Designing a nanobody against a phosphomevalonate dehydratase small subunit-like protein

Target, a bacterial phosphomevalonate dehydratase small subunit-like domain-containing protein: MRQGILKGRGLNGGIATGEALVVKPINFFGAYMQGILSGKLSHIEDSKHDLYGKSLEGKILVFPFSIGSLAGGVSLLEAIIQGVGPKAIINTKTDGVLLAGPVFARVFYGIEVPVVDSLDGDPMKIIRNGDRLTVDGGRGTVRVHQRE

Starting nanobody (VHH): QVQLQESGGGLVMTGGSLRLSCAVSGRTDSVVAVAWFRQAPGKEREFVSGMFLKVGRTYSADSVKDRFTISRDKTKNTVYLQMNSLKPEDTAVYYCAAALSLKAYRPFAPENFDYWGQGTQVTVSS

Predicted starting complex, target first:
Amino acid sequence: MRQGILKGRGLNGGIATGEALVVKPINFFGAYMQGILSGKLSHIEDSKHDLYGKSLEGKILVFPFSIGSLAGGVSLLEAIIQGVGPKAIINTKTDGVLLAGPVFARVFYGIEVPVVDSLDGDPMKIIRNGDRLTVDGGRGTVRVHQRE
Amino acid sequence: QVQLQESGGGLVMTGGSLRLSCAVSGRTDSVVAVAWFRQAPGKEREFVSGMFLKVGRTYSADSVKDRFTISRDKTKNTVYLQMNSLKPEDTAVYYCAAALSLKAYRPFAPENFDYWGQGTQVTVSS
């Protein structure tokens, strides 16, 4: 793969460039529940997840699929609105509950979080933590930039 | 294609109040957010308070959240900043800005805003 351009399905528009954060399946309801109850989100509060104590702010989140309750999409939406959520999302497969977060952010708040899935190469194998990516949610492409 | 005109700035005593106005004109249907920023001499432009226009949700910087309130008159396409309990540290040029879309990273960062007013000076004396 030249330059690491992956092609797939664009599920929510926008273009974002940033650092990859490659993780296990994530439960956004569990990740932000304490912050939602207090009204202030910041970092992942799920002590069972690899990202415990870390913020998604400014990251391009790469994970295979979301897990957990129907409130996951709303929890992700709140993180996006508060400016602490991911810039973009790359999935192996995106479920509709998760996708509602980025879509509502765009439709009701004007905030663009591109979402791409079904890529022609496995992003979990090709993308590493810290890789610099450009995600185009309109075209359904992910560019993997060369690391220095 | 979107024009913003601020008014209401001036000189005020510590503890006083001012209300800034931002008249938004042009292609206003495309604006998703309006925000107030301020810039003191020698400092970076900083976010003060903002509104997501479709849903009416607001956010303010922690330093002003108990003293400043952003509001909107939909019939006049005007956004206001009510500033109460003013302090000398609030002295700055205040800018109104409009965004046609917002990036997810720091939605109220100045670089997300496409159109800016000329600014209005607020001076808070001791």

The site spans two helical stretches of the target, around I81 and Y109, and the neighbouring loops at E57–G58, G83–K87 and G110–V113. The nanobody faces it mainly with CDR2 (positions 52–59 here) and CDR3 (101–107). Numbering runs sequentially along each chain and follows no antibody scheme. Every structure and effect below is computed, and none rests on a binding measurement.

Changes always refer to the nanobody. Each step modifies the parent sequence, meaning the best design so far.

The predicted outcome of K54R/R57P/Y59L/Y105V is a large loss of binding. R54 keeps a hydrogen bond to the backbone of target V107 but no longer rests on F108. P57 gives up arginine's salt bridge to target E78 and its packing on I81, L59 also loses I81, and V105 reaches K87 but not E57 or G58. The damage cannot be assigned to one change.

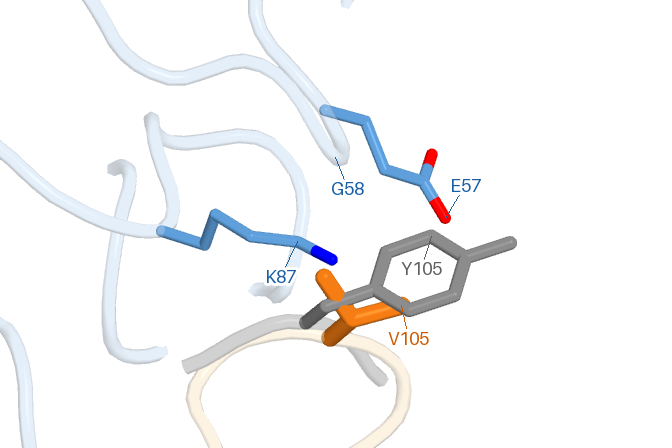
Y105V beside target E57, G58 and K87, with the old side chain gray, the new one orange and target residues blue. Each close-up shows one of several predicted models, with close polar atoms joined by dashes; the text goes by what most predictions agree on, which may be fewer bonds.

The F52L/L102I/Y105N/P107N variant is modelled to bind far less tightly than the parent sequence. In the parent, F52 lies against target I81, Y109 and I111, while L102 and P107 also cover I111. The variant cannot be placed reliably, perhaps because so much of this hydrophobic contact is altered at once.

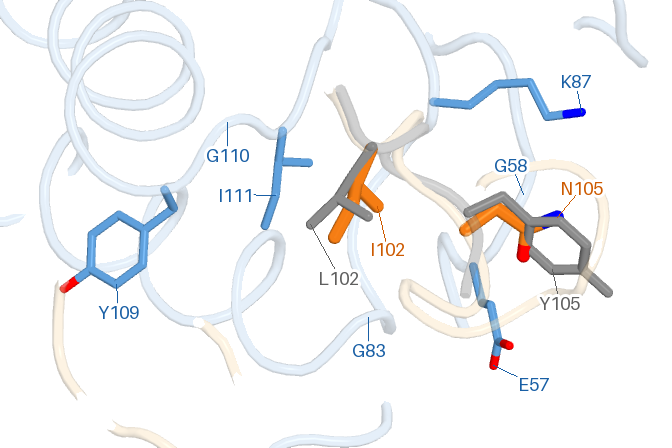
L102I and Y105N near target E57, K87, G110 and I111.

For predicted binding, K54I is inconsequential. Isoleucine drops the hydrogen bond to target V107 but still packs on F108, so that bond appears dispensable. The parent sequence stays.

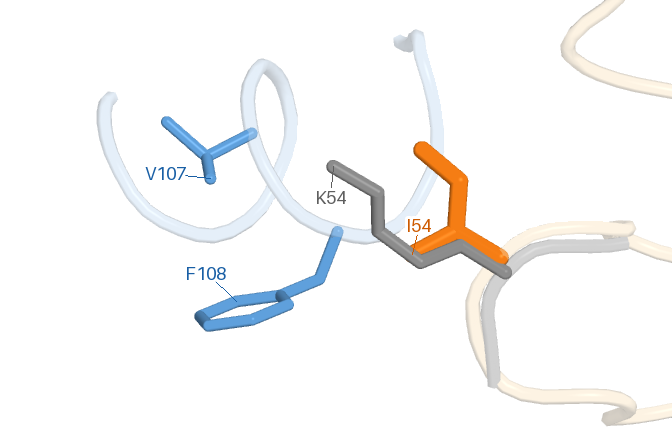
K54I beside target V107 and F108.

If R57P were made alone, binding would probably be severely compromised. Arginine pairs its charge with target E78 and lays its long chain against I81 and Y109. Proline can make no salt bridge and also constrains the backbone, and the model finds no convincing complex. This change could by itself account for the loss in the first step.

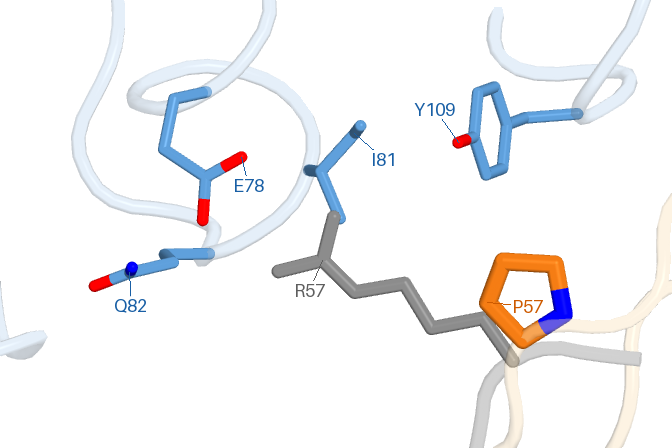
R57P near target E78, I81 and Y109.

Incorporating V55I/L102T/Y105R is expected to reduce affinity sharply, and the binding mode becomes uncertain. In the parent, V55 fits against target F108 and Y109. Threonine at 102 offers I111 less nonpolar surface, and arginine at 105 could bring positive charge near target K87, but neither explanation is tested separately.

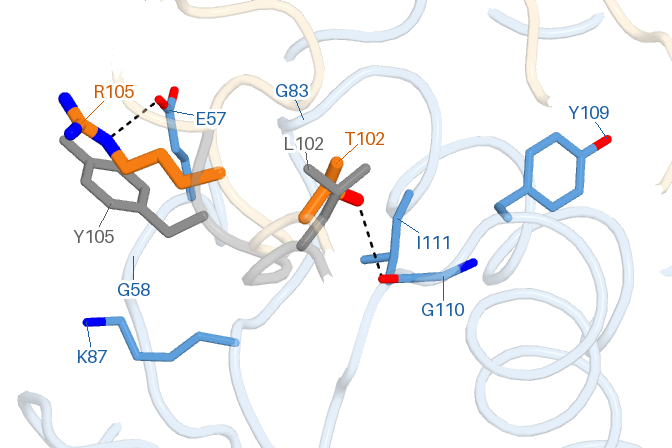
L102T and Y105R near target E57, K87, G110 and I111.

L102I alone makes no appreciable difference to computed binding. Isoleucine keeps the packing on target I111 and the backbone-to-backbone hydrogen bonds with G110 and E112, which need no particular side chain. Nanobody A104 gains contact with target K87 and R106 forms a salt bridge with E57, without net benefit, so L102 stays.

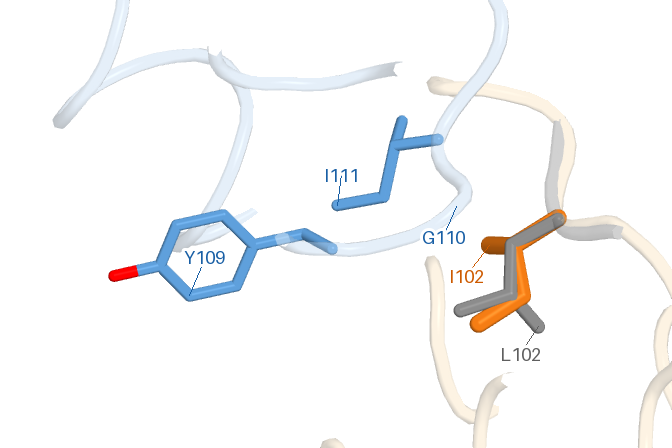
L102I beside target Y109, G110 and I111.

The V34M/K54I/A104Y/Y105Q variant is predicted to bind more tightly and becomes the parent sequence. Where Y105 only packed against the target, Q105 hydrogen-bonds to the backbone of G58, G83 and G85. Glycines leave their backbone accessible to an amide, making this a plausible source of the gain, though it is not isolated. M34 and Y104 make no lasting contact, and I54 stays on F108. Nearby, nanobody K103 settles against target E112 and R106 pairs with E57.

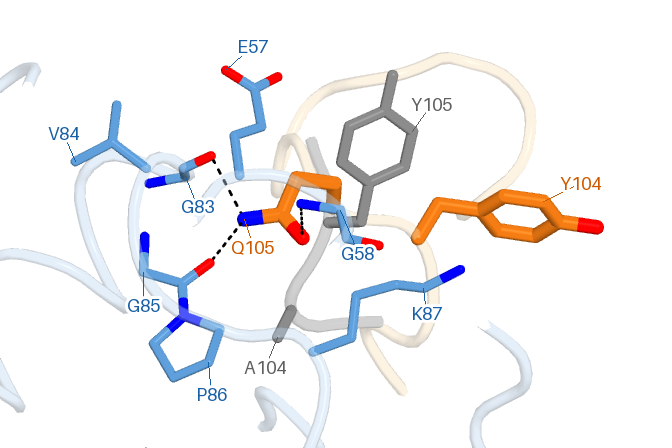
Y105Q and A104Y near target E57, G58 and the G83–K87 loop.

For modelled binding, V32T/R57L/R106K is very harmful, leaving no dependable picture of the complex. In the parent, V32 in CDR1 touches target G110, while R106 pairs with E57 and hydrogen-bonds to the backbone of Q82. Lysine keeps that charge, but leucine at 57 cannot pair with E78, which makes R57L the likeliest cause.

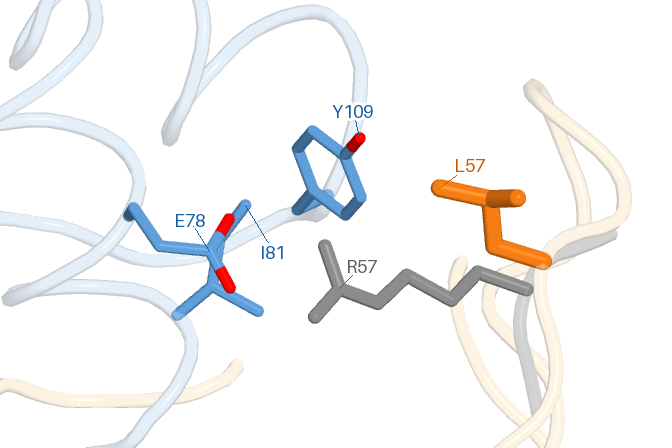
R57L near target E78, I81 and Y109.

With V32I/R57I/S101T/R106K, binding would probably be badly weakened, and again no clear arrangement emerges. S101 only grazes target G110 and E112 in the parent, whereas R57 is well engaged. Hydrophobic bulk at 57 seems a poor substitute for arginine, although this step and the previous one both also alter 32 and 106.

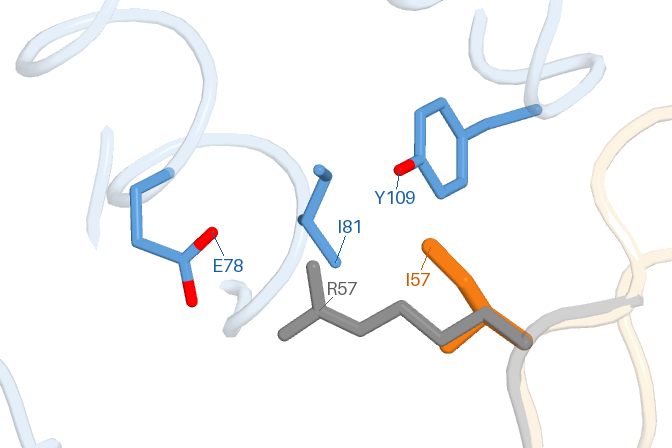
R57I near target E78, I81 and Y109, with the variant laid onto the earlier design's pose.

Incorporating Y59H is predicted to boost affinity, and the change is carried forward. Y59 touched target I81 in the starting design, but by now neither tyrosine nor histidine holds a steady contact. The contacts do not explain this gain.

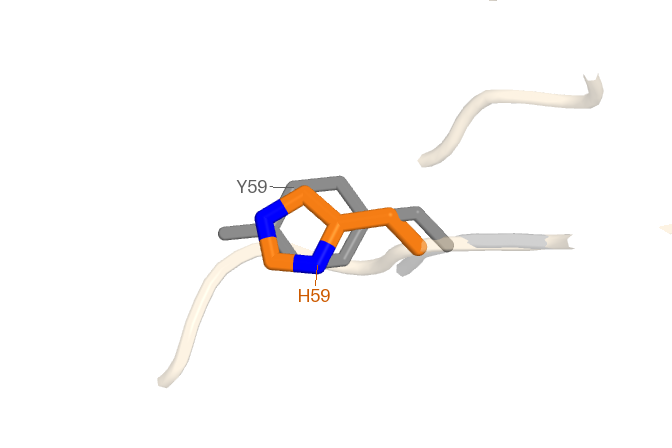
Y59H, with no target residue close enough to be drawn.

The computed outcome of K103R/R106P/P107W is an improvement, and all three changes enter the parent sequence. P107 touched only target I111, whereas tryptophan spreads across I80, I81, G83 and I111 and hydrogen-bonds to the backbone of I80. A large ring that can also donate a hydrogen bond seems well suited to this patch, though the credit may be shared. R103 stays against target E112, and P106 gives up the salt bridge to E57, which is apparently not essential.

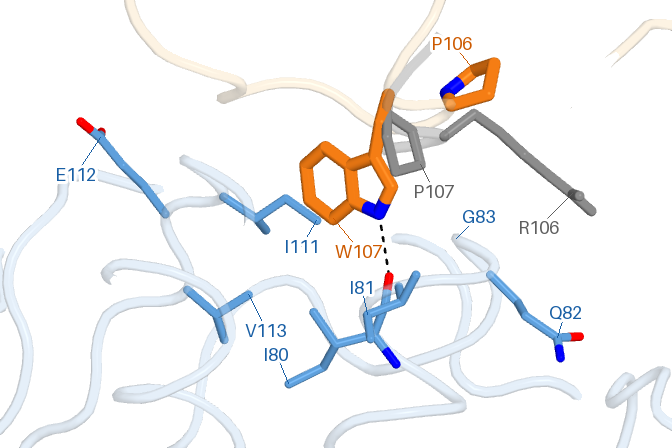
P107W and R106P near target I80, I81, G83 and I111.

The I54K/Q105Y/W107P/N112Q variant is expected to bind much less tightly than the parent sequence. Proline at 107 retains target G83 and I111 but loses I80 and I81. Y105 hydrogen-bonds to the backbone of V84 and G85, but not G58 or G83. K54 trades packing on F108 for the bond to V107, and nanobody position 112 has no steady contact either way. The changes in the 105/107 pair are the likeliest cause.

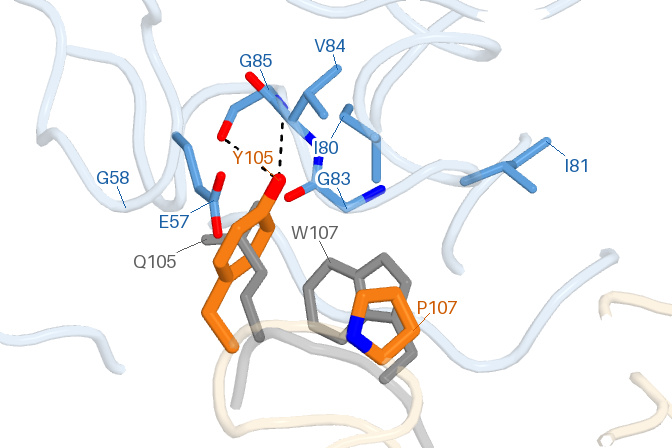
Q105Y and W107P near target G58, I80, I81, G83 and G85.

For predicted binding, F52Y/V55T/Q105Y/W107P is harmful. Y52 keeps phenylalanine's packing and adds a hydrogen bond to the backbone of target I81, and T55 stays on F108 and Y109. Y105 bonds to the backbone at A79, I80 and G83–G85, and nanobody S101 bonds to target E112, but P107 touches only I111. The added hydrogen bonds apparently do not make up for losing the Q105/W107 pair.

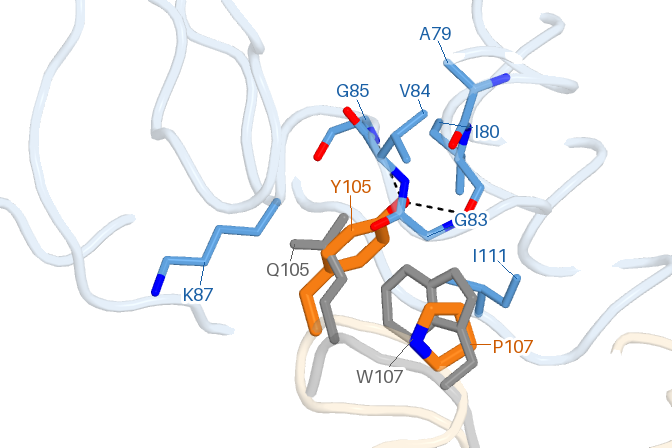
Q105Y and W107P near target A79, I80, G83, G85 and I111.

If F52S/V55A/R57G/R103K were made, binding would probably be greatly impaired, and the variant has no trustworthy docked position. K103 was tolerated earlier. The three CDR2 changes strip away side chains that cover target I81, F108, Y109 and I111 and pair with E78, which likely explains the loss.

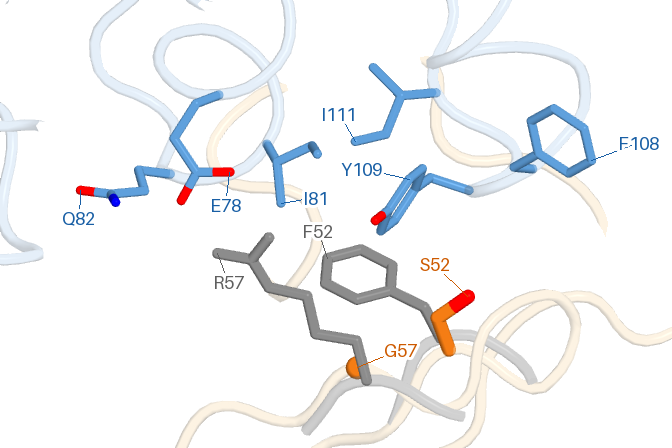
F52S and R57G near target E78, I81, Y109 and I111, with the variant laid onto the earlier design's pose.

Incorporating F52M is predicted to reduce affinity steeply. Methionine still touches target Y109 but loses I81 and I111. A flexible hydrophobic chain seems unable to span the three residues as the flat ring does.

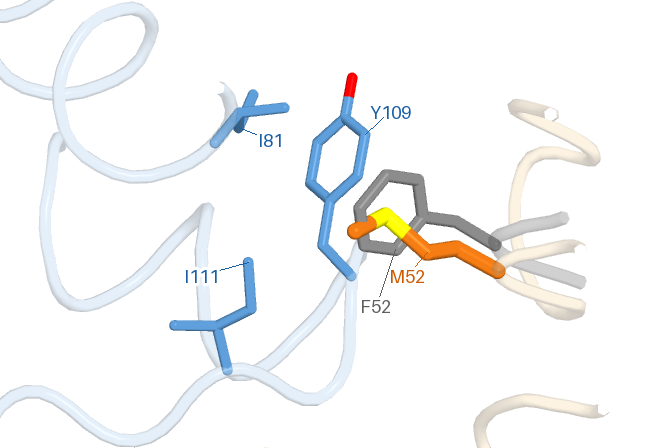
F52M beside target I81, Y109 and I111.

The best design carries V34M/K54I/Y59H/K103R/A104Y/Y105Q/R106P/P107W. Its interface is modelled with confidence, and it is predicted to bind far better than the start.

Final sequence: QVQLQESGGGLVMTGGSLRLSCAVSGRTDSVVAMAWFRQAPGKEREFVSGMFLIVGRTHSADSVKDRFTISRDKTKNTVYLQMNSLKPEDTAVYYCAAALSLRYQPWFAPENFDYWGQGTQVTVSS

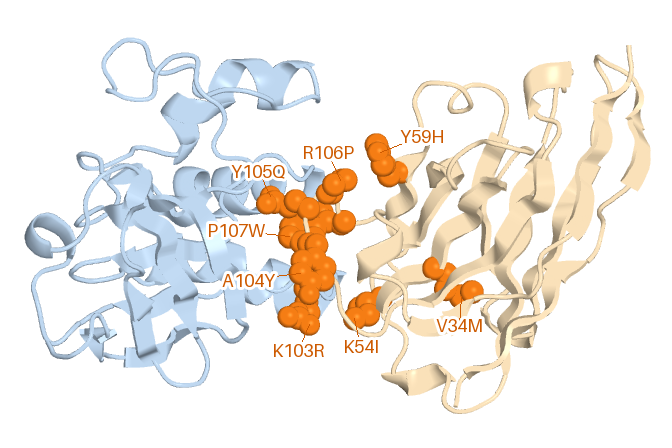
The final complex, with the target pale blue, the nanobody pale orange and side chains that differ from the start as orange spheres.

The predictions favor a binder that covers the target's hydrophobic patch at I81, Y109 and I111 and anchors its edges with polar contacts. The clearest requirements are phenylalanine at nanobody position 52, spanning that patch, and arginine at 57, pairing with target E78. In CDR3 they favor tryptophan at 107 against target I80 and I81, and glutamine at 105 for the glycine-rich loops, although both arrived alongside other changes. Position 102 takes leucine or isoleucine, with its backbone bonded to target G110 and E112. Position 54 accepts lysine or isoleucine, V55 remains against target F108 and Y109, and H59 is preferred for reasons unknown. The changes to avoid are replacing R57, removing the ring at 52, and returning 105 and 107 together to tyrosine and proline.